Scientist: How does a nanobody grip a surface where greasy side chains lie among charged ones, beside a strand with backbone groups open to hydrogen bonding? That is the problem on this DUF5615 domain-containing protein.

The target sequence is: MKLFADESIDLPIVENLRKDGHFVLYVAEMEPGIQDNEVLKRANKENAVLLTADKDFGELIFRQGLFSQGIILIRLKGLSPKLKGEIVSRVIQKHSSEIRRVFTVITPSIIRIRK

The starting nanobody is: QVQLVESGGGLVQAGGSLRLSCAASGRTSSIGTMGWFRQAQGKEREFVATIIWSTGTTYYTNSVKGRFTISRDDATNTVYLQMNSLKPEDTAIYYCAADEWVIYSDNPGPEDFEYWGQGTQVTVSS

This is the structural model for those sequences.
Amino acid sequence: MKLFADESIDLPIVENLRKDGHFVLYVAEMEPGIQDNEVLKRANKENAVLLTADKDFGELIFRQGLFSQGIILIRLKGLSPKLKGEIVSRVIQKHSSEIRRVFTVITPSIIRIRK
Amino acid sequence: QVQLVESGGGLVQAGGSLRLSCAASGRTSSIGTMGWFRQAQGKEREFVATIIWSTGTTYYTNSVKGRFTISRDDATNTVYLQMNSLKPEDTAIYYCAADEWVIYSDNPGPEDFEYWGQGTQVTVSS
């Protein structure tokens, strides 16, 4: 899966996704500090699923219908970076056919998908 | 709007069986998840079982695993709860619930569901 991770995503999550064979573009490696609207424009231009831990940003994009390939919002605050990476990689791998062009929310106990 | 109507509740002896039905009407094409919660007198509404509409994936609370089965009939937009080996502890008002989100969880809360039926009483006598 092609993913575009904003700066809110921890590096171990990006590393685990790359180990699983995903193509991950990561803002912190490219242009740290770019504005939210530019993050969205870049994700859409790359035809990538946006990966963010920023609840307000993710919900705004969803509400406005501004995503083309989908949004994954992670709500895993408080977990170790290693465990966050394991959870996110497992969810994407298990549900890869369902999470494109939709809004997905990942918490420790629940996965919510809105079509 | 989605409207949910339950049926099939009643009085049954311990060890017996009941089948609950919940018919959905209105904007049913938007339903991602349906299921059942129950509320015993003096207790909070608790999760029983859910089914993801598109995939048929099911979840159950631990106390009903092996005894209850949730199923769906896509043609009639109806979800069923087959309740076998009923115990007095299963006595409660059973509520049908539905939501537009596809919810993968083995312990969802009532706050995860927007639409609710009015409930049907299940009473299991000893």
């Amino acid at each position: 899966m092609k993913l575009f991770a904003d700066e809110s995503i921890d590096l171990p999550i990006v590393e685990n996704l790359r180990k699983d064979g995903h193509f991950v573009l990561y803002v912190a490696e490219m242009e740290p500090g770019i504005q939210d609207n530019e993050v969205l424009k870049r994700a859409n231009k790359e035809n990538a699923v946006l990966l963010t831990a920023d609840k307000d940003f993710g919900e705004l994009i969803f509400r406005q219908g501004l995503f083309s390939q989908g949004i994954i919002l992670i709500r895993l605050k408080g977990l170790s970076p290693k465990l966050k990476g394991e959870i996110v990689s497992r969810v994407i791998q298990k549900h890869s056919s369902e999470i494109r062009r939709v809004f997905t929310v990942i918490t420790p106990s629940i996965i919510r998908i809105r079509k | 709007q989605v409207q949910l109507v339950e049926s099939g509740g009643g009085l049954v002896q311990a060890g017996g069986s009941l089948r609950l039905s919940c018919a959905a009407s209105g904007r049913t094409s938007s339903i991602g998840t349906m299921g059942w919660f129950r509320q015993a007198q003096g207790k909070e509404r608790e999760f029983v079982a859910t089914i993801i509409w598109s995939t048929g994936t099911t979840y159950y609370t631990n106390s009903v695993k092996g005894r209850f089965t949730i199923s769906r009939d896509d043609a009639t937009n109806t979800v069923y709860l087959q309740m076998n080996s009923l115990k007095p502890e299963d006595t409660a008002i059973y509520y049908c619930a539905a939501d537009e989100w596809v919810i993968y969880s083995d312990n969802p809360g009532p706050e995860d569901f927007e639409y609710w039926g009015q409930g049907t009483q299940v009473t299991v006598s000893s």

Colleague: Every structure and outcome here comes from a prediction model rather than measurement, so real binding may differ. Numbering is sequential along each chain, not by an antibody scheme. The binder starts out using its CDR3 loop, whose Val102 and Tyr104 form backbone hydrogen bonds with target Ile113 and Ile111. Its Trp101 lies on a largely hydrophobic patch, while its Glu100 and Asp112 form salt bridges with target Arg114 and Arg112.

Scientist: With that design as the baseline, what does binder Ile103→Val do in the first round?

Colleague: It gives a poorer predicted binder. Ile103 only grazes target Ile110, Ile111 and Arg112, and with valine the complex has no reliable predicted arrangement. A shorter side chain may weaken an already marginal contact.

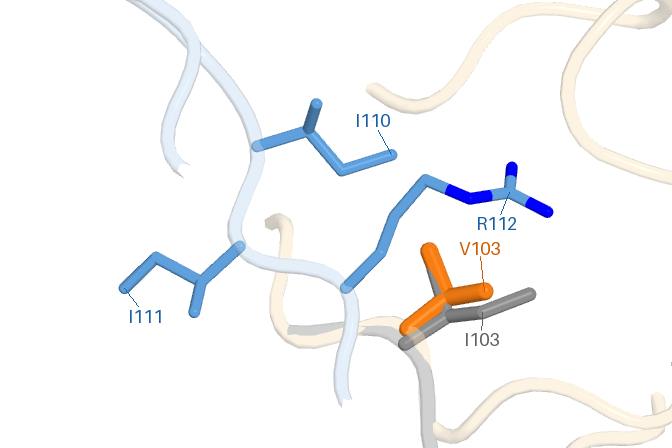
Ile103→Val is shown beside target Ile110, Ile111 and Arg112, with the old side chain gray, the new one orange and target residues blue. In every panel, a dashed line is a polar contact in that particular model; the discussion ignores those that don't recur across predictions.

Scientist: What about Glu100→Trp?

Colleague: That is a poorer predicted binder too. Glutamate rests against target Arg114 and pairs with its charge. Tryptophan is neutral and much bulkier, and may fit badly here, though its placement is uncertain.

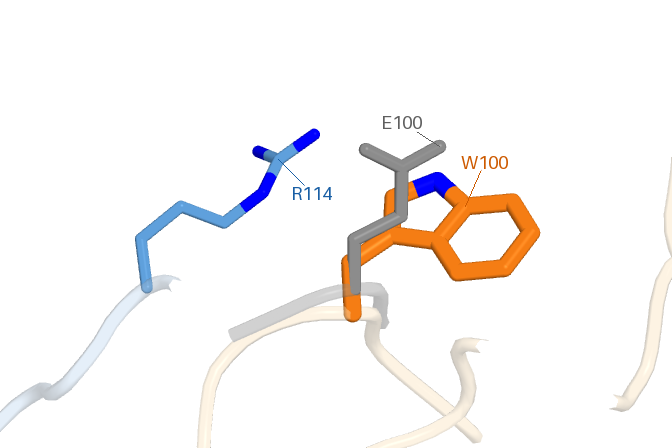
Glu100→Trp is shown beside target Arg114.

Scientist: And Trp101→Pro/Asp112→Leu?

Colleague: The pair makes a poorer predicted binder, with no dependable docking. Proline removes the broad ring that covers target Phe103, Val105, Arg112, Ile113 and Arg114, and it constrains the backbone. Leucine cannot keep the salt bridge to target Arg112. Either edit could be responsible.

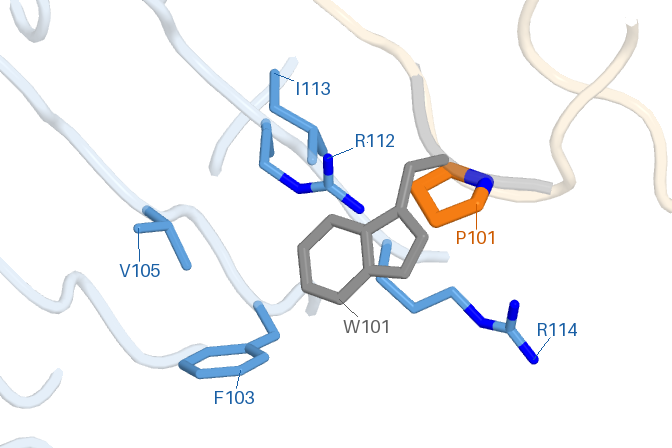
Trp101→Pro is laid onto the earlier design's pose, near target Phe103, Val105 and Arg112 to Arg114.

Scientist: How does Glu100→Trp/Tyr104→Asn fare?

Colleague: It is a poorer predicted binder. Tyr104 sits against target His95, Glu98 and Ile113 and hydrogen bonds to Glu98. Asparagine is polar but lacks the ring and its reach. The new contacts are unclear, and since Glu100→Trp is unfavorable alone, asparagine's share is unknown.

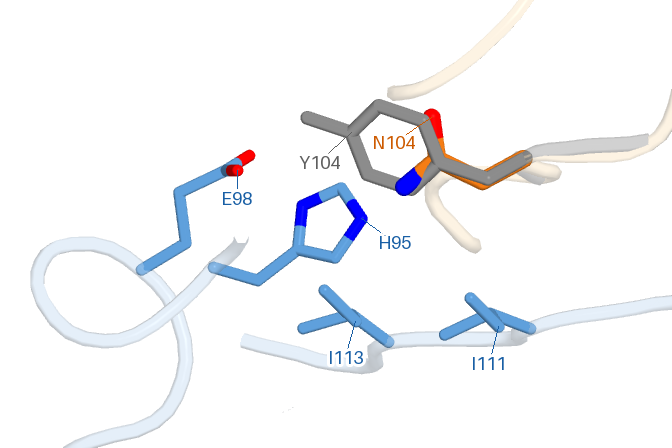
Tyr104→Asn is laid onto the earlier design's pose, near target His95, Glu98, Ile111 and Ile113.

Scientist: What happens with Tyr104→Phe?

Colleague: A poorer predicted binder results, and its position on the target is unsettled. Phenylalanine keeps the ring and drops only the hydroxyl, which suggests that the hydrogen bond to target Glu98 matters.

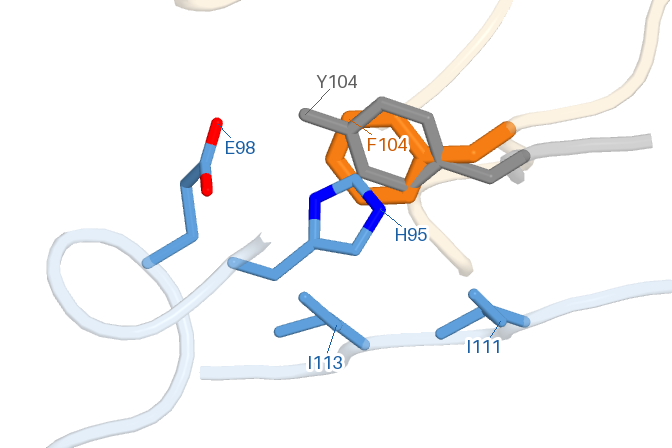
Tyr104→Phe appears with target His95, Glu98, Ile111 and Ile113.

Scientist: Next is Glu100→Tyr/Ser105→Asp.

Colleague: This variant is a poorer predicted binder and cannot be placed with confidence. Tyrosine gives up the charge pairing with target Arg114, and aspartate puts a charge where serine meets the hydrophobic target Ile110. Their effects cannot be separated.

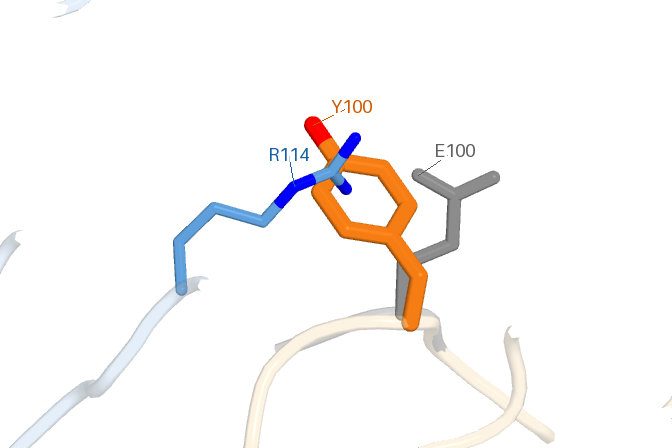
Glu100→Tyr is laid onto the earlier design's pose, beside target Arg114.

Scientist: What of Asp99→Leu/Asp112→Leu?

Colleague: Together they give a poorer predicted binder, of uncertain geometry. Binder Asp112 pairs with target Arg112, which leucine cannot do. Binder Asp99 has no consistent target contact, so any effect there may be indirect, perhaps through the shape of the loop.

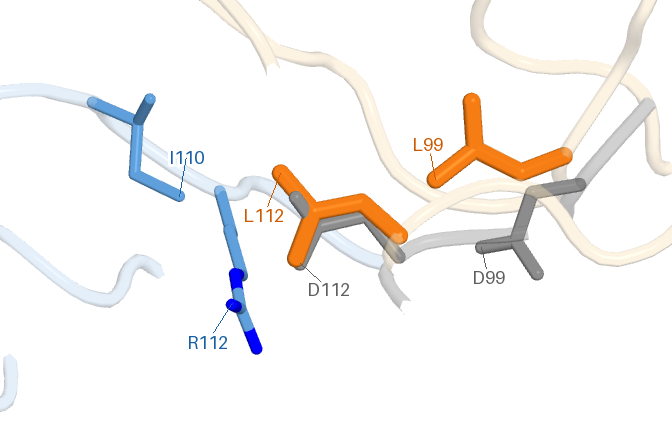
Asp99→Leu/Asp112→Leu is shown with target Ile110 and Arg112.

Scientist: And Glu100→Lys/Tyr104→Leu?

Colleague: That makes a poorer predicted binder. Lysine puts a positive charge where glutamate pairs with target Arg114, and leucine's side chain cannot hydrogen bond to target Glu98. Both are plausible costs, but there is no trustworthy structure to check them against.

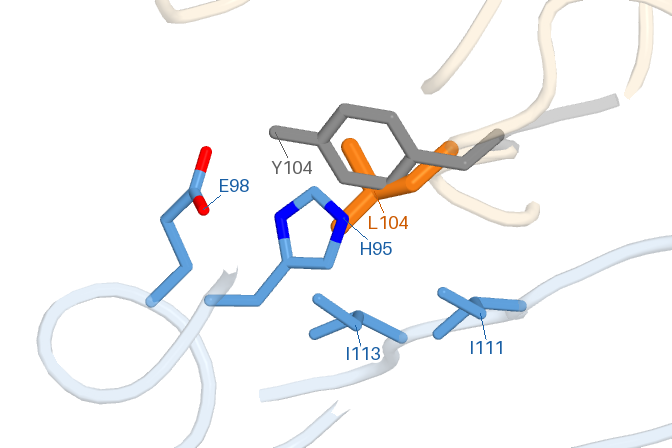
Tyr104→Leu appears with target His95, Glu98, Ile111 and Ile113.

Scientist: How about Tyr104→Trp?

Colleague: It is a poorer predicted binder, with its contacts unresolved. Tryptophan is aromatic and can donate a hydrogen bond, but its size and donor position may not suit the space that tyrosine occupies by target His95, Glu98 and Ile113.

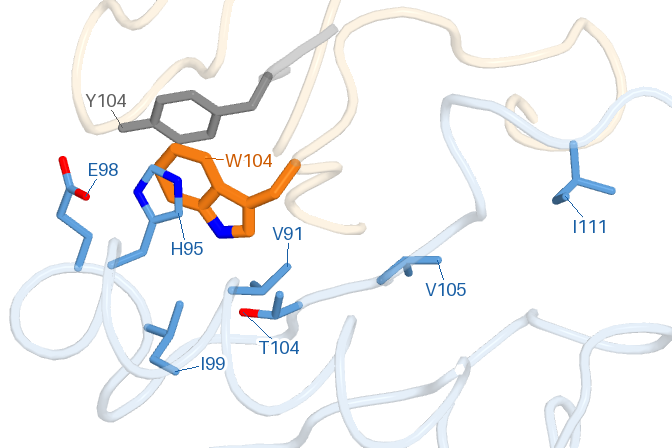
Tyr104→Trp is shown among target residues including His95, Glu98, Ile99 and Ile111.

Scientist: What does Glu100→Asp/Val102→Ala do?

Colleague: It gives a comparable predicted binder, so the starting design remains the baseline. Aspartate keeps the packing and salt bridge with target Arg114. Alanine keeps the backbone bond to target Ile113 and now also rests against it, while binder Tyr104 stops packing against target Glu98. These changes may offset one another.

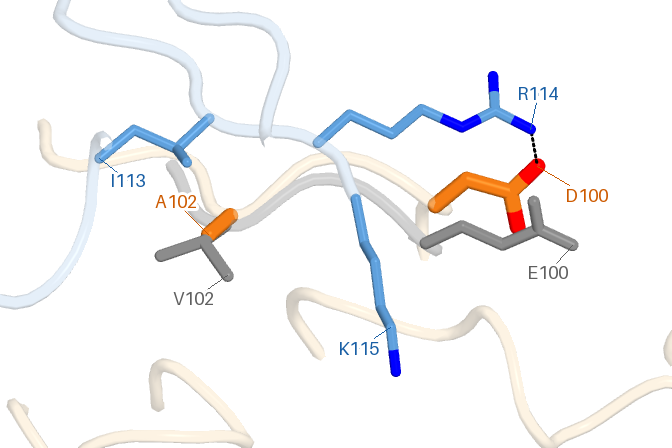
Glu100→Asp/Val102→Ala is shown with target Ile113, Arg114 and Lys115.

Scientist: And Val102→Ile?

Colleague: That is a better predicted binder and becomes the baseline. The backbone hydrogen bond to target Ile113 stays, and isoleucine now nestles against that residue. The extra carbon probably adds hydrophobic contact without disturbing the strand pairing.

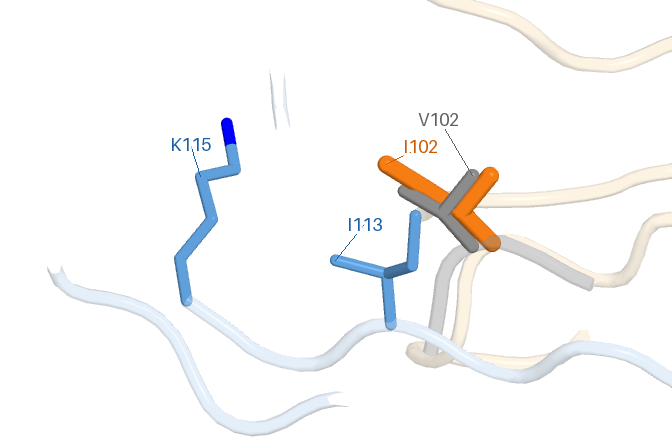
Val102→Ile appears beside target Ile113 and Lys115.

Scientist: With binder Ile102 carried forward, what does Tyr104→Arg do?

Colleague: It yields a far poorer predicted binder, with no settled position. In this baseline, tyrosine lies against target His95, Glu98, Ile111 and Ile113. Arginine could in principle pair with that glutamate, but a long, flexible, charged chain seems a poor substitute for the ring.

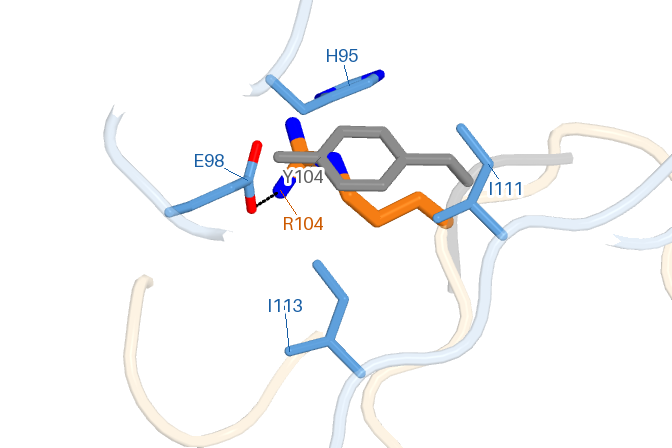
Tyr104→Arg is shown with target His95, Glu98, Ile111 and Ile113.

Scientist: And Tyr104→Lys?

Colleague: Lysine also makes a far poorer predicted binder, and nothing reliable can be said about what replaces tyrosine's contacts. A charge opposite to that of target Glu98 is apparently not enough at this partly hydrophobic spot.

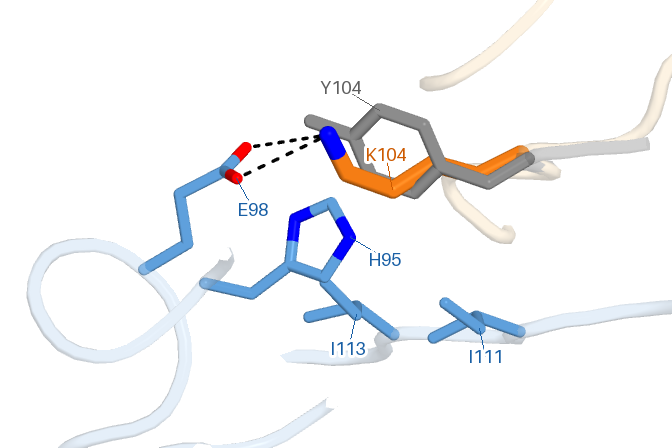
Tyr104→Lys appears with target His95, Glu98, Ile111 and Ile113.

Scientist: What comes of Ile103→Leu?

Colleague: A better predicted binder, and the edit joins Ile102 in the baseline. Where isoleucine only brushes the target strand, leucine settles against target Ile110 and Arg112. The two side chains are the same size, so the gain probably comes from shape, as leucine branches farther from the backbone.

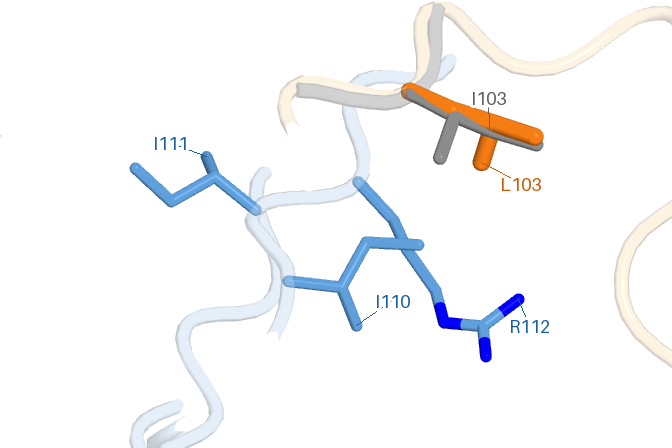
Ile103→Leu is shown beside target Ile110, Ile111 and Arg112.

Scientist: What about Thr55→Trp, in the binder's CDR2?

Colleague: It is a far poorer predicted binder. Threonine hardly reaches target Glu98, whereas tryptophan lies against it. The contacts do not explain the decline, but they do show that added contact need not help.

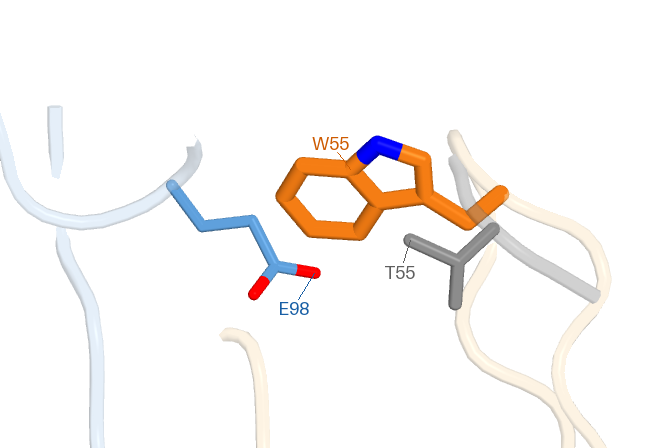
Thr55→Trp appears beside target Glu98.

Scientist: How does Glu100→Gly/Tyr104→His fare?

Colleague: This is a far better predicted binder, and both edits enter the baseline. Glycine loses the salt bridge and only skims target Arg114. Histidine no longer packs against target Ile113, but still lies against His95, Glu98 and Ile111, keeping the hydrogen bond to Glu98 and the backbone bond to Ile111. Glycine may let the loop relax, or the smaller polar ring may fit more easily, but neither edit appears alone. The salt bridge is evidently dispensable in this combination, so its loss may not be what hurts the earlier variants at binder position 100.

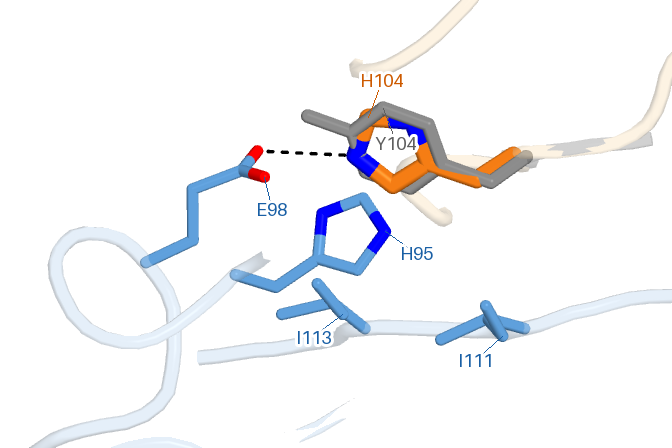
Tyr104→His is shown with target His95, Glu98, Ile111 and Ile113.

Scientist: And Leu103→Thr?

Colleague: Threonine gives a poorer predicted binder, so leucine stays. Packing against target Ile110 and Arg112 fades to a light touch, and binder Ser105 loses a hydrogen bond to the backbone of target Ser109. Like valine and isoleucine, threonine branches close to the backbone, which seems to suit this position less well.

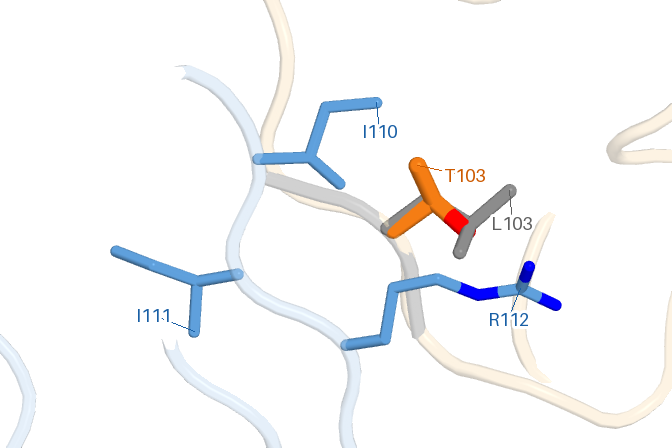
Leu103→Thr appears beside target Ile110, Ile111 and Arg112.

Scientist: Which design is best overall?

Colleague: The one carrying Glu100→Gly/Val102→Ile/Ile103→Leu/Tyr104→His. It is a far better predicted binder than the start, and its interface is modelled with confidence.

Its sequence is: QVQLVESGGGLVQAGGSLRLSCAASGRTSSIGTMGWFRQAQGKEREFVATIIWSTGTTYYTNSVKGRFTISRDDATNTVYLQMNSLKPEDTAIYYCAADGWILHSDNPGPEDFEYWGQGTQVTVSS

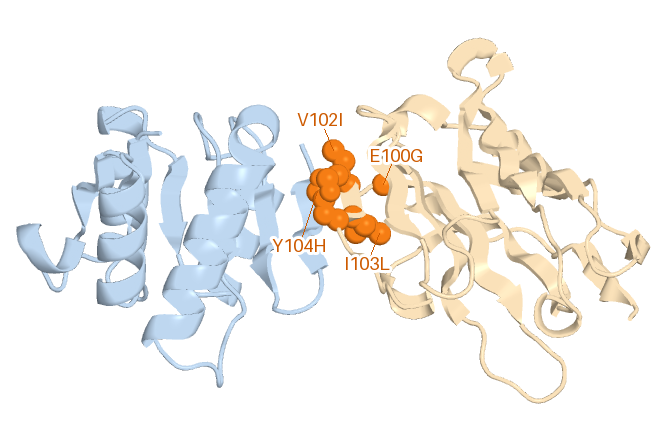
The whole final complex is shown with the target pale blue, the binder pale orange and side chains that differ from the start as orange spheres.

Scientist: So what does this target want from a binder?

Colleague: The predictions favor a CDR3 that pairs with the target strand, backbone to backbone, from binder positions 102 and 104 to target Ile113 and Ile111. In the best design, binder Trp101 spreads its ring across target Phe62, Phe103, Val105 and Arg112 to Arg114. Hydrophobic side chains of suitable shape follow, with binder Ile102 against target Ile113 and binder Leu103 against target Ile110 and Arg112.

At binder position 104, they favor a modest aromatic ring that can hydrogen bond to target Glu98: tyrosine, or histidine alongside glycine at 100. Binder Ser105 bonds to the backbone of target Ser109 and rests on target Ile110. Binder Asp112 also ends up against Ile110, so neither starting salt bridge features in the final interface.

The predictions argue against phenylalanine, tryptophan or a long positive side chain at binder position 104, small branched residues at 103, and tryptophan at 100 or 55. Replacing binder Asp99, Trp101, Ser105 or Asp112 also looks risky, though that evidence comes only from paired edits.